# Nanobody mutations against a guanylate cyclase domain-containing protein

The target was a guanylate cyclase domain-containing protein from a Gammaproteobacteria bacterium.

Target sequence: MVETYLGRRAGEQVLSGLVRRGDGEVIQAALWFSDLRDFTRLTESLRLEELLALLNTYFEQVTGAVRARGGEVLRFAGDAVLAVFPVDEDRAARHACNAALEAAFDVLSGLAALGMDREARGEPAIRCGIGLDVGEVIYGNVGAPDRLEFTVMGAVVNRAARLEKLTKKLEEPVILSADFAARVNHPLRSLGAHELKGAADPQQVFAPKELAMDVD

Starting nanobody (VHH, 121 residues): QVQLVESGGGLVQAGGSLRLSCAASGFTIDGRAMRWYRQAPGKEREWVAAISTDGDDTYYADSVKGRFTISRDNAKNTVYLQMNSLKPEDTAVYYCNVRIPLGPLLLLLYWGQGTQVTVSA

Here is the predicted structure of the unmutated complex.
């Protein structure tokens, strides 16, 4: 139960008796941020039952693919999913990043397969955008003494969310940071440097070639 | 079918300006991210500029930032690249690009035939 709600890594910390205000862990991880496409339109066009079924299908696809590749889902927030692929003594950063990217392919392939069945039933396709980064993730308990909340922090969380936002702006299903891109062995396409609000320097970003087909 | 036709290239002296057009047919550019790329002789095609799906955001490669401006006219189904303060290193064939989803998984990348820009010293 604790592991299901908090994910395995956070659940292990709670069970070990290390959960206190100000307690936290700093780890390296590949970070996943994904979000549904056209959520506002879906909420306006679907009955509540249909919308909830669509959301649960999406969450199950993401959760299943992430877990199959050794990642952990940390949070559902509206239609967004936050997940990590930890870097530790058993998994190098290259392994974590490749696992996260391959999980992204698994999600998109699964959604495509479901789209065929959904089309046959007259149901809308499920589409998402995925931002991937790698870096330091801070898990911690914050809040008042009688209202602690487990949270995930770090510049990498903000960057992954911004990369996911760029997927919508640029119409790319998956966007990788430069640090993440340097660690994967899949063919990539450069999207160049992009200024993000509040950033001093432009951020180099990449997309996997495997998701695009040139039409001459 | 989807088609992109670039025009407006030519020979210009350094410091000059050109405006490129990309006329789209077979789809509406409204709601699409649109991009310009360029390819100099002996080099790989490189990204130059993009305009977001809603048109609110524009993005530029460092080499052209401050000199080039991407824009769109949805009524004419046309994307533009205003190129100012041109340099000899801007010499290239310029391509318009659109990405059109084929289901949840694949993006189909459509390119125009390109328009030559030559900047002389």
């Amino acid at each position: 139960m604790v592991e299901t709600y908090l994910g395995r890594r956070a659940g292990e910390q709670v069970l070990s008796g290390l959960v206190r205000r100000g307690d936290g862990e700093v780890i390296q991880a590949a970070l996943w941020f994904s979000d549904l496409r056209d959520f506002t339109r879906l909420t306006e066009s679907l009955r509540l039952e249909e919308l909830l079924a669509l959301l649960n299908t999406y969450f199950e696809q993401v959760t299943g693919a992430v877990r199959a590749r050794g990642g952990e889902v940390l949070r559902f927030a509206g239609d967004a999913v936050l997940a990590v692929f930890p870097v530790d003594e058993d998994r190098a950063a290259r392994h974590a990043c490749n696992a996260a990217l391959e999980a992204a392919f698994d999600v998109l392939s699964g959604l495509a397969a479901l789209g065929m069945d959904r089309e046959a039933r007259g149901e809308p396709a499920i589409r998402c955008g995925i931002g991937l980064d790698v870096g330091e993730v801070i898990y911690g308990n914050v809040g008042a003494p009688d209202r602690l909340e487990f949270t995930v922090m770090g510049a990498v969380v903000n960057r992954a969310a911004r990369l996911e936002k760029l997927t919508k702006k640029l119409e790319e299903p998956v966007i990788l940071s430069a640090d993440f891109a340097a660690r994967v062995n899949h063919p990539l396409r450069s999207l160049g440097a992009h200024e993000l609000k509040g950033a001093a320097d432009p951020q180099q970003v990449f997309a996997p070639k495997e998701l695009a087909m040139d039409v001459d | 079918q989807v088609q992109l036709v670039e025009s407006g290239g030519g020979l210009v002296q350094a410091g000059g300006s050109l405006r490129l057009s990309c006329a789209a047919s077979g789809f509406t550019i409204d709601g699409r991210a649109m991009r310009w790329y360029r390819q100099a002789p002996g080099k790989e095609r490189e990204w130059v500029a993009a305009i977001s799906t809603d048109g609110d955001d524009t993005y530029y490669a460092d080499s052209v930032k401050g000199r080039f401006t991407i824009s769109r006219d949805n009524a004419k189904n046309t994307v533009y690249l205003q190129m100012n303060s041109l340099k000899p290193e801007d010499t290239a064939v310029y391509y318009c690009n659109v990405r059109i989803p084929l289901g949840p998984l694949l993006l189909l990348l459509y390119w125009g035939q390109g328009t030559q820009v030559t900047v002389s010293a």

The site included a helix end and loop at target K169–P173, a strand around H194 and another at L211–V215. Numbering is sequential along each chain, with no antibody scheme. All structures and binding effects here were computed, and none has been tested by experiment.

Each mutant was built on the running best, initially the starting nanobody, and compared with it.

## L108I

The CDR3 mutation L108I underperformed badly in silico. The binder's leucine had rested against target M213 and V215, but the mutant could not be placed reliably. Isoleucine branches closer to the backbone, which may have suited this stretch poorly.

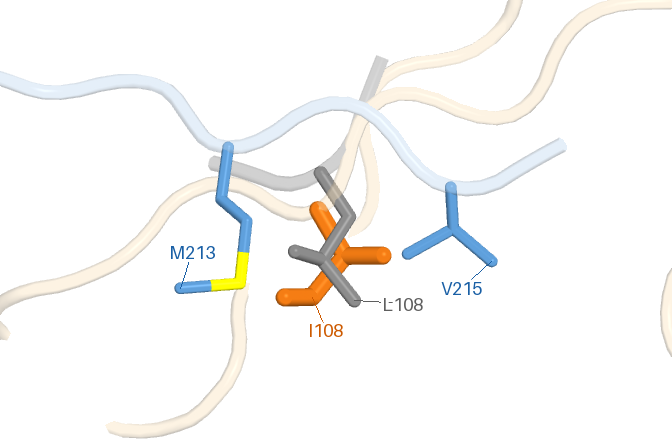
Binder L108I near target M213 and V215, with the old side chain gray, the new one orange and target residues blue. Only one of the repeated predictions is pictured each time, with dashes for its possible hydrogen bonds; some don't hold up in repeat predictions, and the text doesn't count them.

## Y110R

Y110R, also in CDR3, had a negative predicted effect. The tyrosine had covered target V215, a nonpolar partner that offers little to a charged side chain. The mutant's pose was too uncertain to show what arginine did instead.

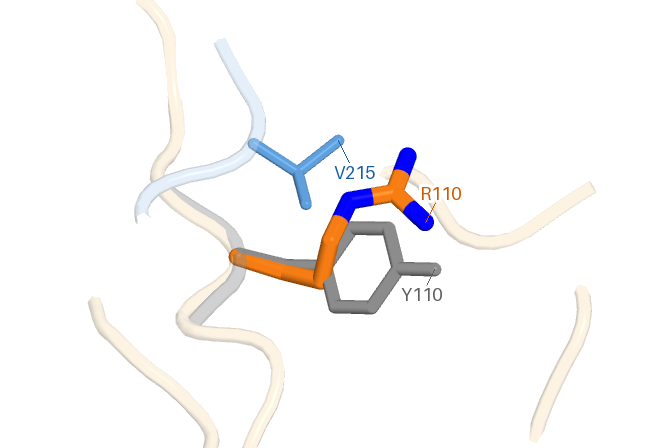
Binder Y110R beside target V215.

## Y59G

In CDR2, Y59G had a strongly negative predicted effect. The ring had lain against target L166, L170 and H194, and glycine has no side chain to cover them. No dependable pose emerged, so lost packing was only a likely explanation.

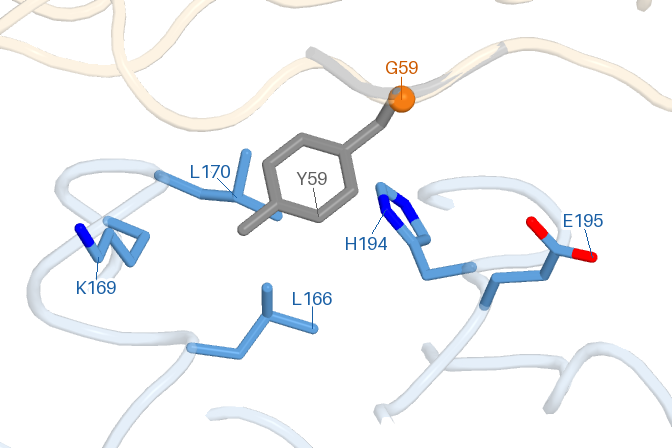
Binder Y59G, laid onto the earlier design's pose, with target L166, L170 and H194.

## Y110G

Y110G underperformed in silico. It removed the ring that touched target V215 and left the binding mode unresolved. Together with the arginine result, this suggested a preference for uncharged bulk here.

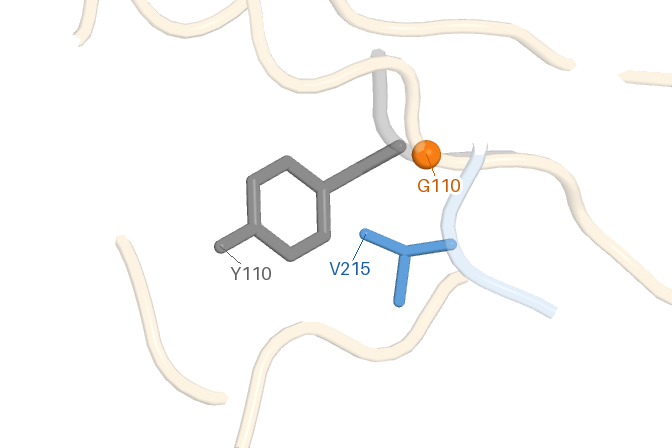
Binder Y110G next to target V215.

## Y59V

The predicted effect of Y59V was about neutral. Valine kept the contact with target H194 but gave up L166 and L170, while binder L105 picked up target S109. A small hydrophobic group apparently sufficed where glycine had not. The running best kept its tyrosine.

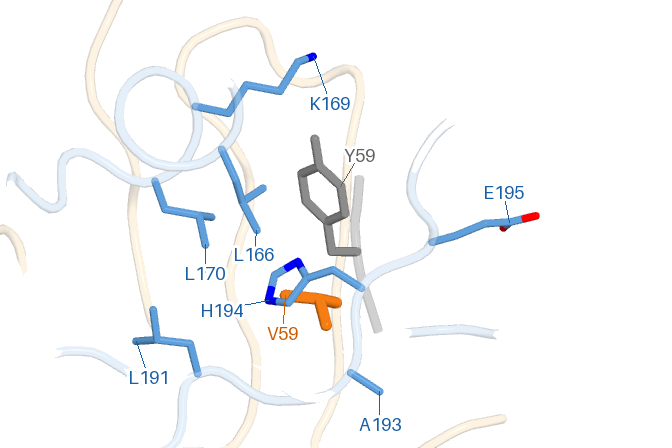
Binder Y59V among target L166, L170 and H194.

## L107A

L107A, in CDR3, far outperformed the starting nanobody in silico and became the running best. Alanine gave up leucine's packing against target E172, P173 and A212, but retained the backbone hydrogen bonds to L211 and M213.

Binder R99 now reached target P173 and hydrogen-bonded to the L211 backbone, and binder L105 met target S109. Two other packing contacts lapsed, binder A33 with target E171 and binder L109 with target M213. The leucine had probably crowded a space that R99 could use better.

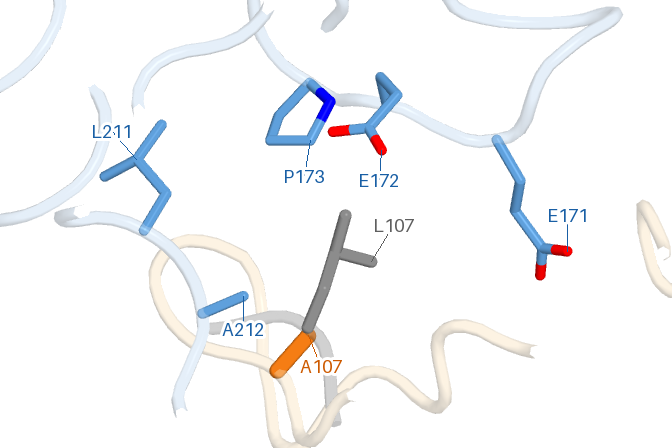
Binder L107A with target E172, P173, L211 and A212.

## R35K

R35K, in CDR1, made little predicted difference and was not adopted. Lysine reproduced arginine's salt bridge to target E172 and its hydrogen bond to the L170 backbone, suggesting that either long, positive side chain could serve.

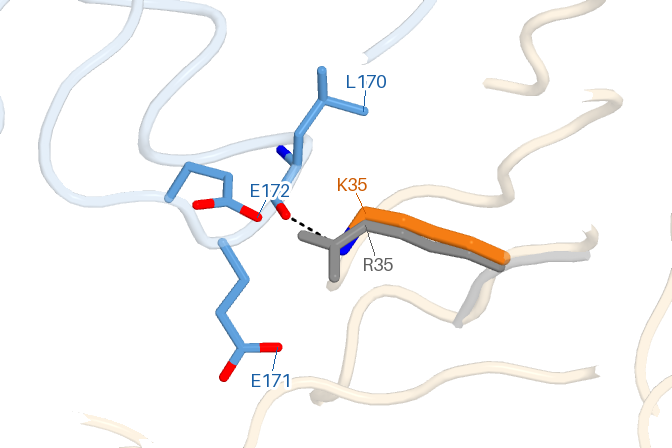
Binder R35K facing target L170 and E172.

## P101R

The predicted effect of P101R in CDR3 was strongly negative. Proline had only grazed target E171, whereas arginine brought a positive charge close to target R127. Binder P104 lost target L111 and R127, and binder L105 lost target S109. Repulsion and the loss of proline's rigidity could both have disturbed the loop.

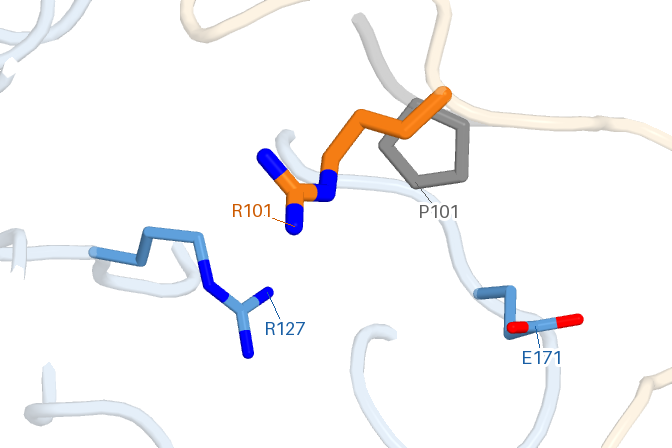
Binder P101R with target R127 and E171.

## L105I

L105I, further along CDR3, underperformed in silico. Isoleucine still touched target L108 and S109 but traded L211 for A112, and neighboring binder P104 lost target L111 and R127. Leucine's shape seemed better suited to spanning the target's helix and strand.

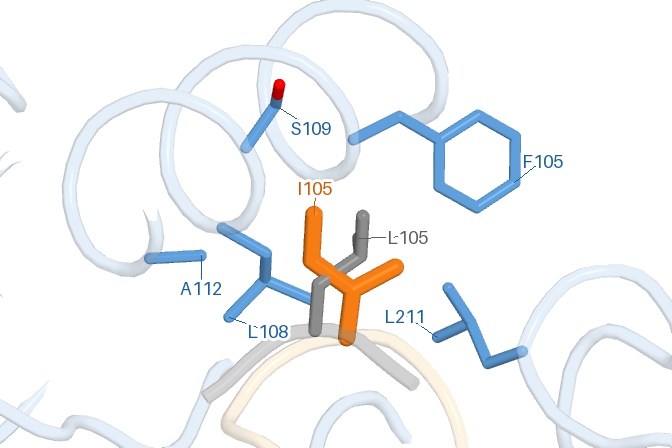
Binder L105I among target L108, S109, A112 and L211.

## A33Y

The CDR1 mutation A33Y had a negative predicted effect. Alanine had sat against target L170 with a backbone hydrogen bond to E171; tyrosine only packed against E171, and the pose shifted. Binder R32 lost its salt bridge to target E171, and binder R35 switched from target E172 to E171. The ring was probably too large for the original arrangement.

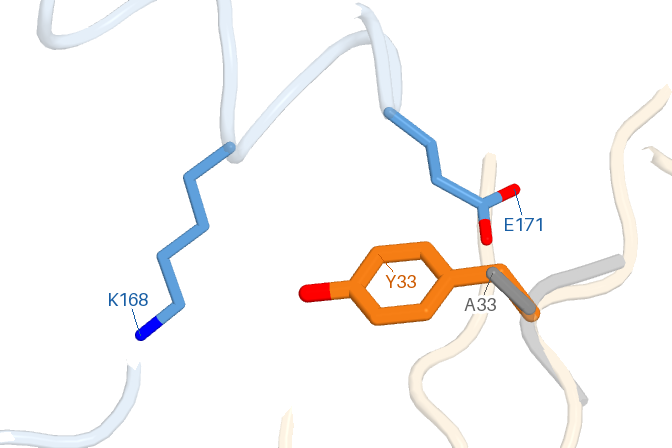
Binder A33Y near target K168 and E171, with the old binder laid onto the new pose.

## Y59R

Y59R underperformed by a wide margin in silico. Arginine kept only target H194 of tyrosine's three partners, and binder P104 lost target L111 and R127. Valine had also kept only H194, at little cost, so the likelier problem was placing a charge beside a leucine patch and target K169.

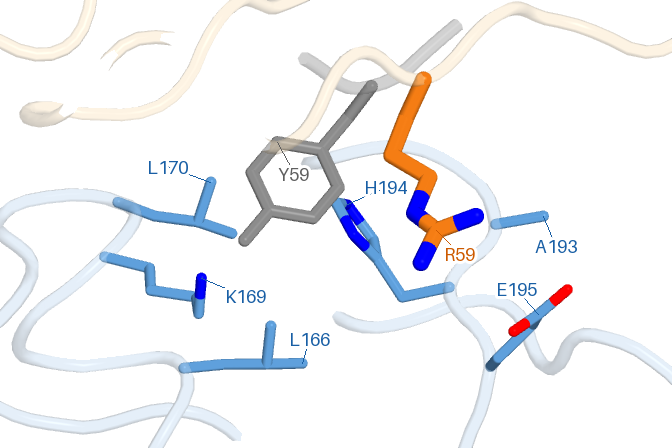
Binder Y59R near target L166, K169, L170 and H194.

## T53G

For T53G, in CDR2, the predicted effect was negative. Threonine had touched target E171 and formed a backbone hydrogen bond with K169. Glycine held neither, and binder S52 also slipped off target K169. Added flexibility may have loosened the loop, and new packing elsewhere did not compensate.

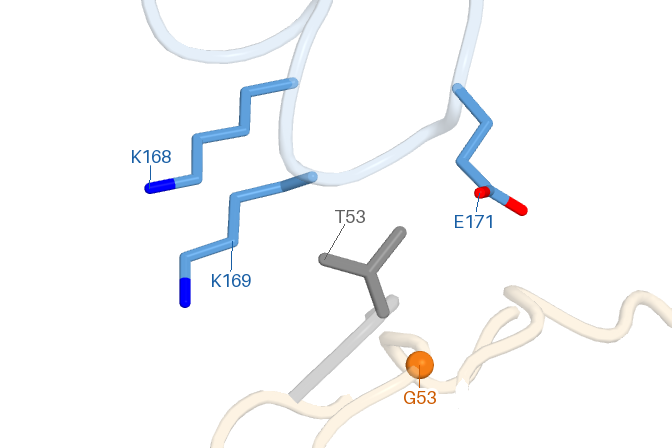
Binder T53G beside target K168, K169 and E171.

## L109S

L109S, in CDR3, underperformed in silico. Serine preserved the backbone hydrogen bonds to target M213 and V215 but lost leucine's packing on A212 and D214. Binder R99 also lost target P173 and its bond to the L211 backbone. Backbone pairing seemed to need support from a larger side chain here.

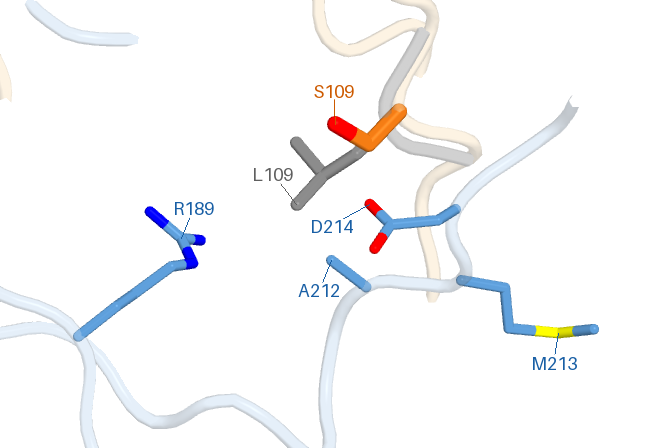
Binder L109S with target A212, M213 and D214.

## L102F

L102F, in CDR3, performed about as well as the running best in silico and was not kept. Leucine had no persistent partner, while phenylalanine reached target M213. Binder P104 exchanged target L111 and R127 for M116. The added contact brought no clear benefit.

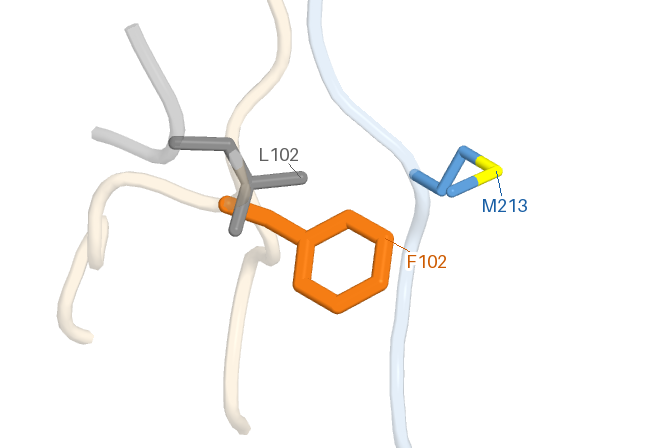
Binder L102F near target M213.

## L106N

The predicted effect of L106N in CDR3 was negative. Leucine had packed against target L211, which the polar asparagine scarcely reached, and binder P104 lost target R127. Binder A107 gained target A212, apparently too little to replace the hydrophobic pairing.

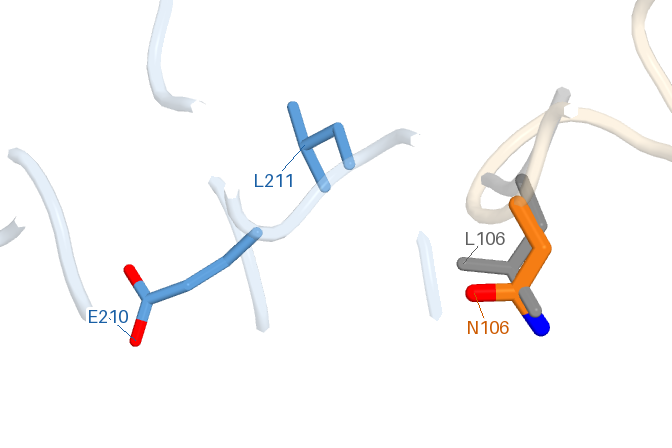
Binder L106N beside target E210 and L211.

## L109Y

L109Y outperformed the L107A design in silico and became the running best. Tyrosine kept leucine's packing on target A212 and D214 and the backbone bonds to M213 and V215. It also reached target R189 and E172, hydrogen-bonding to the latter, while binder P104 moved from target L111 and R127 to M116. A long ring with a polar tip plausibly suited this charged surface, consistent with the poorer showing of the short serine.

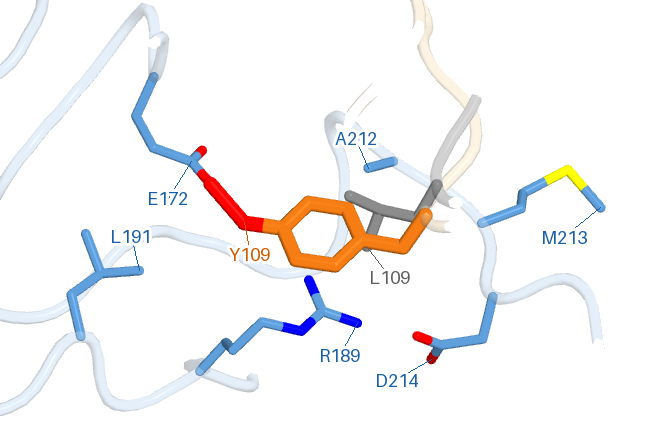
Binder L109Y among target E172, R189, A212 and D214.

## Y59G with L107A and L109Y

On this background, Y59G had a strongly negative predicted effect, as it had earlier. This time a pose was available, and glycine held none of tyrosine's contacts with target L166, L170 and H194. Binder S52 and D54 lost target K169, and binder T53 lost its hydrogen bond to the target K168 backbone. The side chain therefore seemed to help seat much of CDR2.

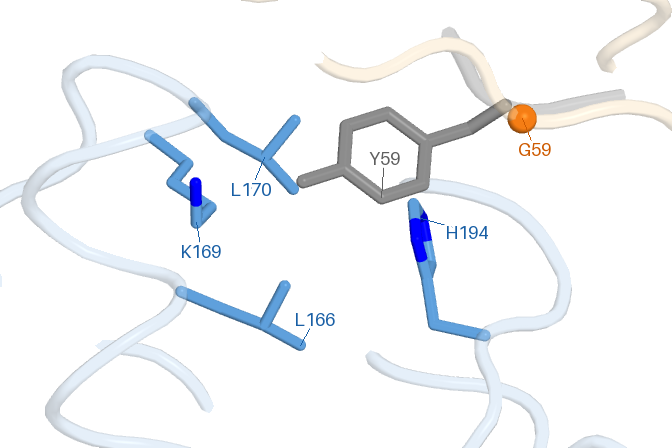
Binder Y59G with target L166, K169, L170 and H194.

## The final design

The best design carried L107A and L109Y. It far outperformed the starting nanobody in silico, although its modeled interface was only moderately confident.

Final sequence: QVQLVESGGGLVQAGGSLRLSCAASGFTIDGRAMRWYRQAPGKEREWVAAISTDGDDTYYADSVKGRFTISRDNAKNTVYLQMNSLKPEDTAVYYCNVRIPLGPLLALYYWGQGTQVTVSA

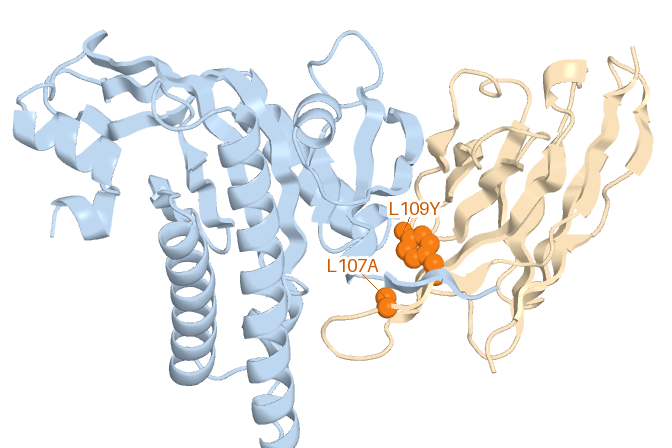
The whole final complex, with the target pale blue, the binder pale orange and side chains that differ from the start as orange spheres.

## What this target wants from a binder

The predictions favored a CDR3 that paired its backbone with target L211, M213 and V215 through binder positions 107 and 109. Alanine at 107 apparently left room for binder R99, while tyrosine at 109 reached target E172 and R189. Around them, the models preferred the original leucines at binder 105, 106 and 108 and tyrosine at 110.

At target K169–E172, the models favored complementary charges. Binder R32 met target E171, binder R99 and arginine or lysine at 35 met target E172, and binder D54 and D57 met target K169, although only position 35 was varied among these. Binder 59 did best with an uncharged, hydrophobic side chain against target H194, either tyrosine or valine.

The predictions argued against bulk at binder 33, glycine at 53, glycine or arginine at 59 and 110, isoleucine at 105 and 108, small polar residues at 106 and 109, and a positive charge at 101 near target R127.